Scientist: The target is the ribosome-associated toxin RatA, from the RatAB toxin-antitoxin module of Solirubrobacterales.

Target sequence: MYGELRTEVIDAPPQACFDALTDFDALPSWQGAVKAARVLERDEAGRGRVIEFEVDARVKRVTYRLRQIYEEPVRIGSEYLGGDFRDFAGEWRFVALDDGRTRAELDLRIDPGRFVPGPVRAAIADAVMRRSLADLKRHFAT

Starting nanobody, numbered sequentially along the chain: QVQLVESGGGLVQVGGSLRLSCVVSGSIFRHARIGWYRQAPGKRREMVADIIGSKYIRYAGSVKGRFTISRDNAKKTSYLQMNNVKPEDTGVYYCRLVTKDDYWGQGTQVTVSS

Here is the predicted structure of the unmutated complex.
Amino acid sequence: MYGELRTEVIDAPPQACFDALTDFDALPSWQGAVKAARVLERDEAGRGRVIEFEVDARVKRVTYRLRQIYEEPVRIGSEYLGGDFRDFAGEWRFVALDDGRTRAELDLRIDPGRFVPGPVRAAIADAVMRRSLADLKRHFAT
Amino acid sequence: QVQLVESGGGLVQVGGSLRLSCVVSGSIFRHARIGWYRQAPGKRREMVADIIGSKYIRYAGSVKGRFTISRDNAKKTSYLQMNNVKPEDTGVYYCRLVTKDDYWGQGTQVTVSS
């Protein structure tokens, strides 16, 4: 299991970050690693509950499904439902700063399977995590 | 392939109004970040306004309350309504589309005369 916590300061409030990351139809247009984010099931509020992601992890393209767990606007958690990884755990957190900006935190842990070399596992996790945060920062940069 | 075309610039008197348009082709426009920037002679290009996603809108402090940004997704067009213009609003106004890539229009001149 390979995991990493990364943070960035985003030029937007937590609600804007939350809205952007939960607008799944729009994700492929600005989240560079995301090729598709298909909503398979919605909750009673109409928000995506089960999402199928197709992601270009640079070394390979992967498809997987997550159940989203929301604490709006401060948290997007997930449960792994299956796919190309053996296991996957991902969580966004959004901490309001005094100046109206957000400290966005992405905690991502990936188990691509027992027959994948450790350096390859790390490269996949790094590519997905680094792109996700960098693109969020760029999305709101003034 | 992606093209951004600004229009609507020109001469406007202090206190007057002007509406700029930016038509986008060759890219997905819906939910994208679209913005307006300006550059006065000898100064750096600065953000004037943008819309991120469906509802997050920002304005530079110097134009807040006077300018309004909007978008029409069916026409792939962003508008900048400039009201109560001031001499310091003079400059070249650029449209910007931010996706996985960063696209700029060629700009349209706005000149505020007294």
């Amino acid at each position: 299991m390979y995991g990493e916590l990364r943070t960035e300061v985003i030029d937007a409030p937590p609600q804007a970050c939350f809205d952007a990351l939960t607008d799944f139809d729009a994700l492929p247009s600005w989240q560079g690693a995301v090729k598709a984010a298909r909503v398979l099931e919605r909750d009673e509020a109409g928000r995506g509950r089960v999402i199928e992601f197709e992601v270009d992890a640079r070394v390979k393209r992967v498809t997987y499904r997550l159940r989203q767990i929301y604490e709006e606007p401060v948290r997007i958690g997930s449960e792994y439902l299956g796919g190309d990884f053996r296991d996957f755990a991902g969580e966004w957190r959004f901490v309001a700063l005094d100046d109206g900006r957000t400290r966005a935190e992405l905690d991502l842990r990936i188990d691509p399977g027992r027959f994948v070399p450790g350096p390859v596992r790390a490269a996949i996790a790094d590519a997905v995590m680094r792109r996700s945060l960098a693109d969020l920062k760029r999305h709101f940069a003034t | 392939q992606v093209q951004l075309v600004e229009s609507g610039g020109g001469l406007v008197q202090v206190g007057g109004s002007l509406r700029l348009s930016c038509v986008v082709s060759g890219s997905i426009f819906r939910h994208a970040r679209i913005g307006w920037y300006r550059q006065a002679p000898g100064k750096r290009r600065e953000m004037v306004a943008d819309i991120i996603g469906s509802k997050y809108i920002r304005y530079a402090g110097s134009v807040k309350g006077r300018f309004t940004i909007s978008r029409d997704n069916a026409k792939k067009t962003s508008y900048l309504q400039m009201n109560n213009v001031k001499p310091e609003d003079t400059g070249v106004y650029y449209c910007r589309l931010v996706t996985k890539d960063d696209y700029w229009g060629q700009g349209t001149q706005v000149t505020v005369s007294s």

Colleague: All structures and effects on binding here are computed, and none is measured.

Scientist: What happens with p.Tyr56Phe and p.Asp102Ile in the nanobody?

Colleague: Tyr56, in CDR2, rests against the target's Ala12, Pro13, Ala16 and Phe140, while Asp102, in CDR3, grazes its Arg138. The modelled interface deteriorates sharply, and no reliable pose emerges. Losing either the hydroxyl or the acid could be responsible.

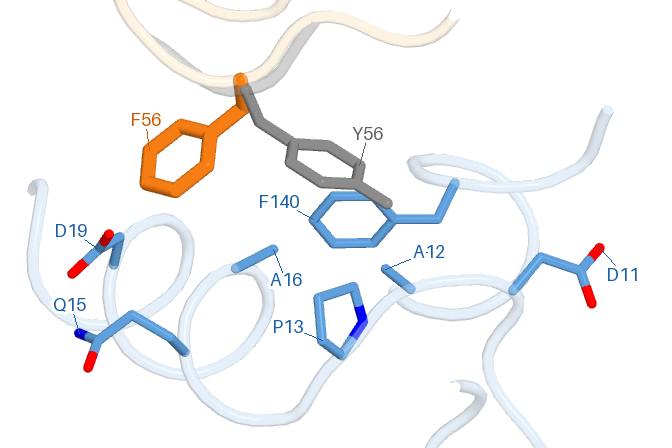
p.Tyr56Phe overlaid on the incumbent's pose near Ala12, Pro13, Ala16 and Phe140, with the old side chain gray, the new one orange and target residues blue. These views use one predicted model apiece and draw its polar contacts as dashes; the text counts only contacts that most of the models share.

Scientist: And p.Arg33Tyr with p.Tyr56Val?

Colleague: Besides altering Tyr56, this replaces CDR1's Arg33, which hydrogen-bonds to the target backbone at Arg138, His139 and Ala141 and leans on His139. The candidate ranks far lower, with no dependable placement. A rigid tyrosine may miss those backbone groups, and valine offers less packing surface.

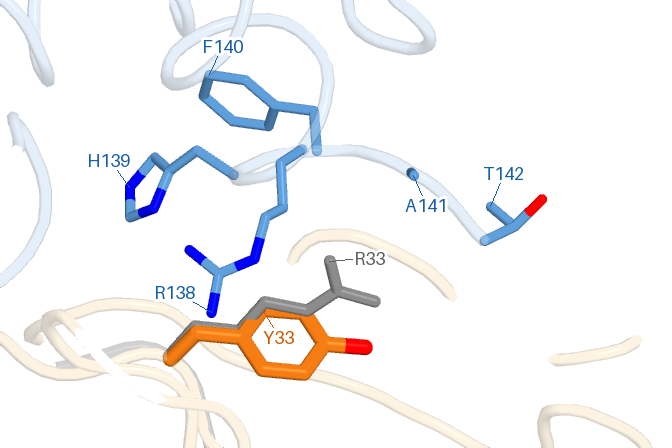
p.Arg33Tyr overlaid on the incumbent's pose, beside target residues Arg138 to Thr142.

Scientist: What about p.Tyr56Glu with p.Arg58Ile?

Colleague: Tyr56 covers that nonpolar patch, and Arg58, also in CDR2, hydrogen-bonds to the target backbone at Asp11 and Phe140. Binding becomes much less likely, by the model, which settles on no pose. Glutamate probably suits the patch poorly, and isoleucine's side chain cannot donate hydrogen bonds.

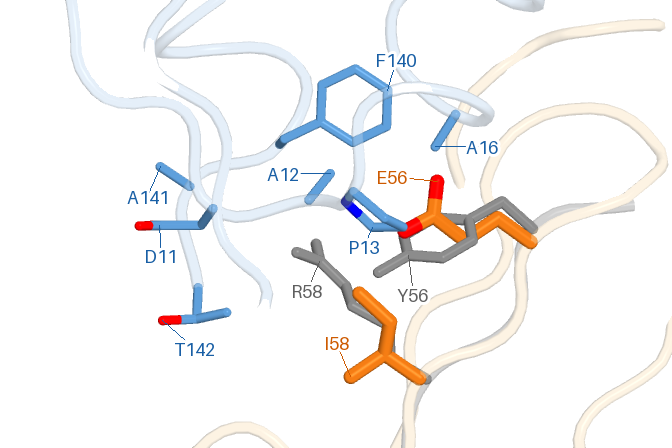
p.Tyr56Glu and p.Arg58Ile overlaid on the incumbent's pose, near the target's Asp11, Pro13 and Phe140.

Scientist: How does p.Arg33Ile fare alongside p.Asp101Asn?

Colleague: Arg33 holds the target's C-terminal backbone, and CDR3's Asp101 bonds through its own backbone to the target's Arg138. The pair is expected to reduce affinity greatly, and the pose is uncertain. Asparagine could keep a backbone bond, so I suspect the isoleucine, though the lost negative charge may matter too.

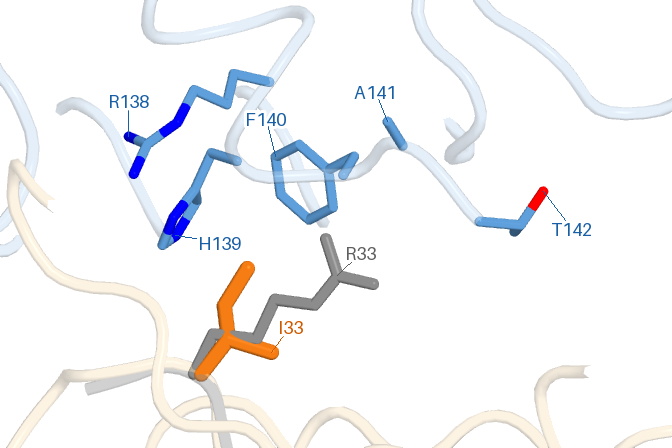
p.Arg33Ile overlaid on the incumbent's pose, near the target's His139 and Ala141.

Scientist: Suppose it is p.Arg33Leu with p.Asp102Glu?

Colleague: Arg33 supplies those hydrogen bonds, whereas Asp102 only brushes the target. This ranks far lower and finds no convincing pose. The acid survives, which suggests the trouble is a nonpolar leucine facing backbone oxygens.

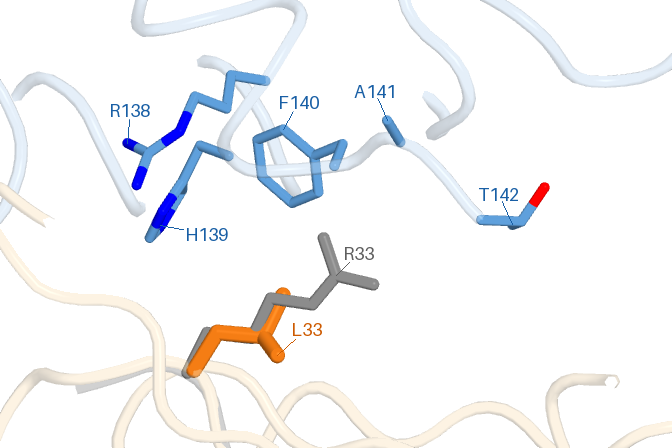
p.Arg33Leu overlaid on the incumbent's pose, near the target's Arg138, His139 and Ala141.

Scientist: And p.Arg33Leu with p.Lys100Arg?

Colleague: This alters both Arg33 and CDR3's Lys100. The lysine hydrogen-bonds to the target backbone at Pro28 and Val34, lies against Gly32 and sits near the like-charged Lys35. Its own backbone bonds to the target's Ser29 and Arg138. The modelled interface deteriorates severely, leaving no trustworthy pose. Both failing leucine candidates share that edit, so this says little about arginine at 100.

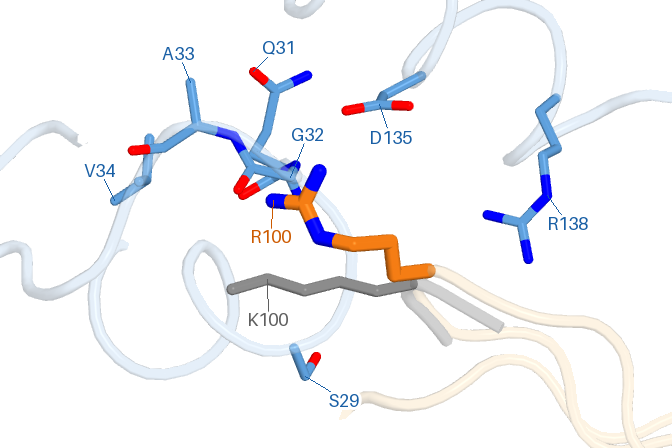
p.Lys100Arg overlaid on the incumbent's pose, near the target's Ser29, Gly32 and Val34.

Scientist: What comes of p.Arg33His with p.Val98Ala?

Colleague: Arg33 grips the target backbone, and Val98, in CDR3, scarcely reaches the target's Arg138. The ranking is essentially unchanged, so the incumbent stays. His33 keeps a hydrogen bond to the His139 backbone, perhaps enough to hold the pose, and Ala98 has no lasting contact. Framework Met47 gains packing on the target's Thr142, while the binder's His31 leaves Ala26 and Lys100 loses its bond to Val34.

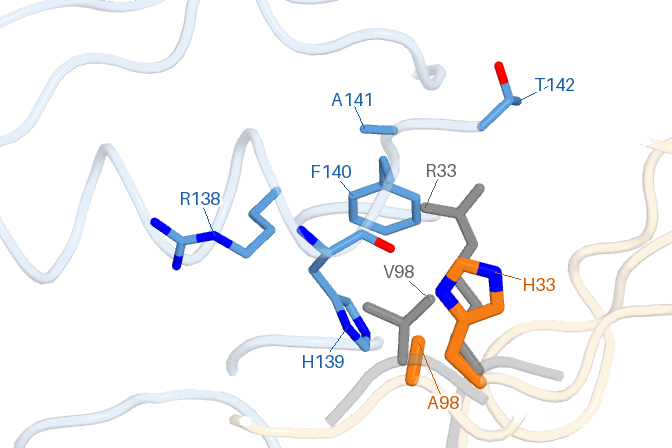
p.Arg33His and p.Val98Ala, with target residues Arg138 to Thr142.

Scientist: How about p.Val98Phe with p.Thr99Arg?

Colleague: Val98 skims the target's Arg138, and neighbouring Thr99 bonds to it through its own backbone. This candidate is less likely to bind, by the model. Phe98 finds no steady partner, Arg99 lies against the target's Ser29 in place of the Arg138 bond, and Lys100 loses its bond to Val34. The bulkier side chains may shift CDR3.

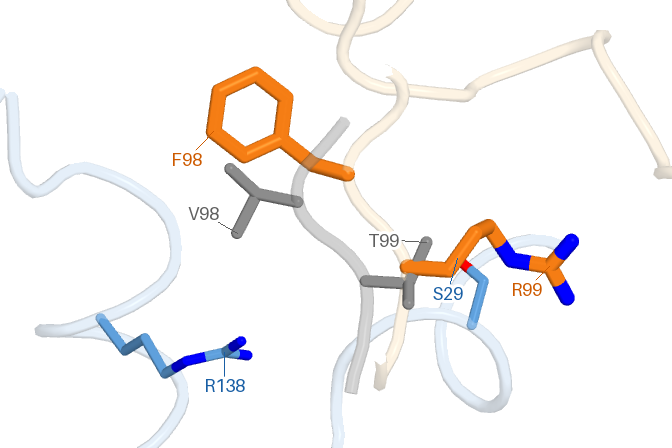
p.Thr99Arg and p.Val98Phe, with the target's Ser29 and Arg138.

Scientist: What do p.Ile52Thr and p.Lys100Pro do?

Colleague: Ile52, in CDR2, nestles against the target's His139 and Phe140, and Lys100 ties into the stretch from Pro28 to Val34. A large reduction in affinity is expected, with no credible pose. Threonine offers less nonpolar surface, and proline lacks both lysine's amine and a backbone NH, so either could hurt.

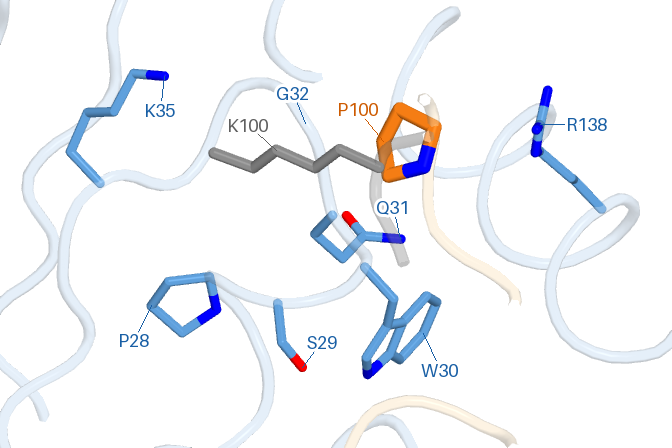
p.Lys100Pro, with target residues Pro28 to Gly32, Lys35 and Arg138.

Scientist: And p.Ile28Thr with p.Arg33Lys?

Colleague: Ile28, in CDR1, has no persistent target contact, while Arg33 bonds to the C-terminal backbone. The modelled interface improves, and this becomes the incumbent. Thr28 also stays clear of the target, and Lys33 keeps the backbone bonds to His139 and Ala141. The binder's Arg58 gains a bond to the Ala141 backbone, and its His31 trades a bond to Asp23 for packing on Asp25. Lysine may fit better while remaining a charged donor, but neither edit is tested alone.

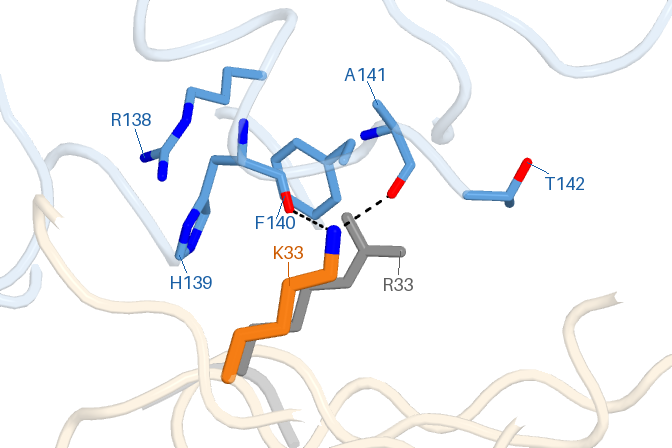
p.Arg33Lys, with the target's His139, Ala141 and their neighbours.

Scientist: On that incumbent, what about p.Ile52Pro with p.Tyr56Glu?

Colleague: Ile52 and Tyr56 both press on the target's Phe140 and residues around it. The candidate ranks far lower, without a reliable pose. Proline may distort CDR2, and glutamate puts a charge against nonpolar surface.

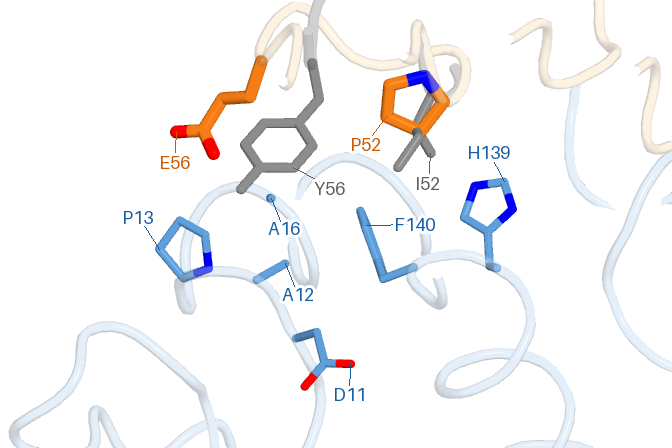
p.Tyr56Glu and p.Ile52Pro overlaid on the incumbent's pose, near the target's Pro13, His139 and Phe140.

Scientist: What follows from p.Tyr56Val with p.Lys100Ile?

Colleague: Tyr56 covers its usual patch, and Lys100 now bonds to the target backbone at Pro28, Gly32 and Val34. By the model, binding is far less likely. Val56 only grazes Ala16 and Phe140. Ile100 keeps its main-chain bonds to Ser29 and Arg138 and packs against Ser29 and Trp30, but lysine's side-chain bonds vanish. The binder's His31 also leaves Asp25. The new packing apparently cannot offset these losses.

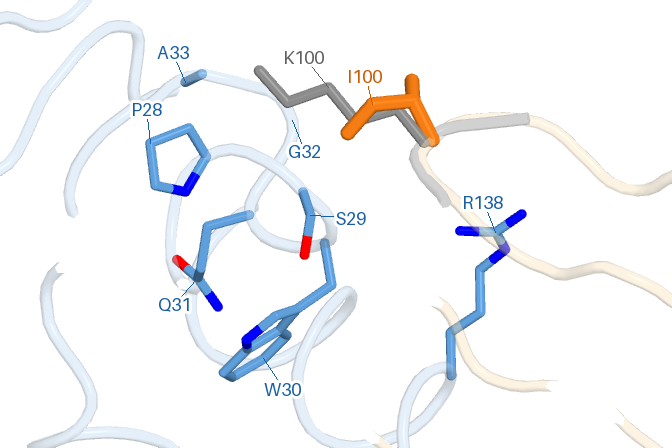
p.Lys100Ile, with the target's Pro28, Ser29, Trp30 and Gly32.

Scientist: And p.Ile52Met with p.Arg58Met?

Colleague: Ile52 sits against the target's His139 and Phe140, and Arg58 bonds to its backbone at Asp11, Phe140 and Ala141. The modelled interface deteriorates badly, and the placement is unresolved. Methionine cannot replace arginine's hydrogen bonds and may also fit less snugly at 52.

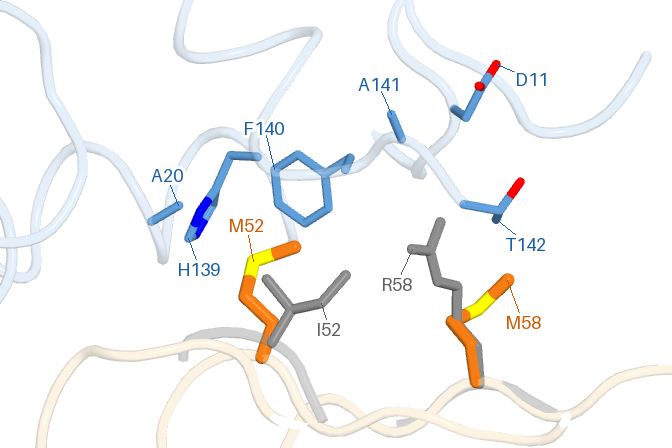
p.Ile52Met and p.Arg58Met overlaid on the incumbent's pose, near the target's Asp11, His139 and Phe140.

Scientist: What about p.His31Pro with p.Val98Ala?

Colleague: His31, in CDR1, touches the target's Asp25 and Ala26 and bonds through its own backbone to Ser29. Val98 lightly brushes Arg138. These edits are expected to enhance affinity, and both carry forward in a new incumbent. Neither new residue holds a steady target contact. Lys33 gains packing on His139, while Arg58 loses its bond to Asp11. The contacts don't explain the gain, though proline might stiffen CDR1 helpfully.

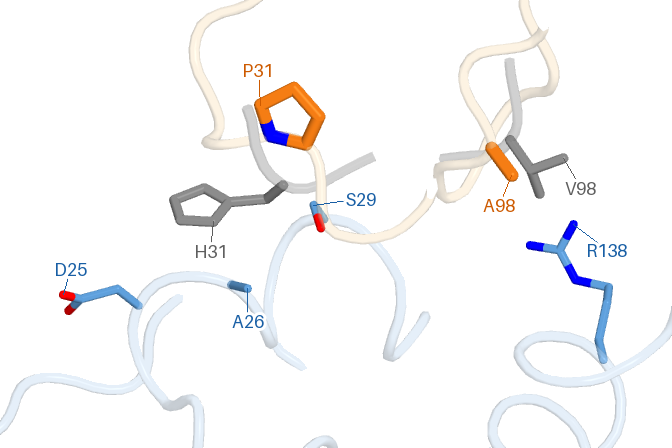
p.His31Pro and p.Val98Ala, with the target's Asp25, Ala26, Ser29 and Arg138.

Scientist: And p.Arg58Tyr with p.Lys100Glu?

Colleague: Arg58 bonds to the target's Phe140 backbone, and Lys100 to its backbone at Pro28, Gly32 and Val34. This ranks far lower, with no dependable pose, so the incumbent stands. Glutamate might seem suited to the target's nearby Lys35, but it cannot donate to backbone oxygens. The tyrosine may share the blame.

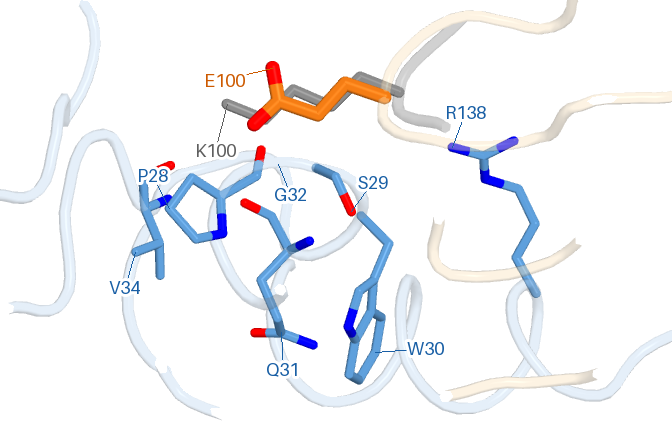
p.Lys100Glu overlaid on the incumbent's pose, near the target's Pro28, Gly32 and Val34.

Scientist: Which design is best overall?

Colleague: The one carrying p.Ile28Thr, p.His31Pro, p.Arg33Lys and p.Val98Ala. It ranks far higher than the start, with a moderately confident predicted interface.

Its sequence: QVQLVESGGGLVQVGGSLRLSCVVSGSTFRPAKIGWYRQAPGKRREMVADIIGSKYIRYAGSVKGRFTISRDNAKKTSYLQMNNVKPEDTGVYYCRLATKDDYWGQGTQVTVSS

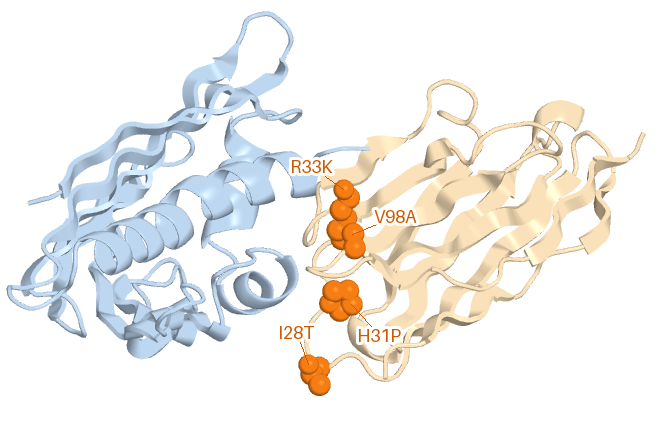
The final complex, with the target pale blue, the binder pale orange and side chains that differ from the start as orange spheres.

Scientist: What does this target want from a binder?

Colleague: The predictions favor flexible, positively charged donors that reach its backbone: Lys33 to His139 and Ala141, Arg58 to Phe140, and Lys100 to Pro28, Gly32 and Val34. They also favor nonpolar and aromatic packing, with Ile52 on His139 and Phe140, and Tyr56 on Ala12, Pro13, Ala16 and Phe140. The binder's Thr99 adds a backbone bond to Arg138, and its Arg30 and Lys55 form salt bridges with Asp23 and Asp19, though those bridges go untested.

Binder positions 28, 31 and 98 accept change. The predictions argue against hydrophobic replacements at 33, 58 and 100, an acid at 100, small or acidic residues at 56, and added bulk at 98 and 99. Since every edit comes paired with another, each single-position lesson remains an inference.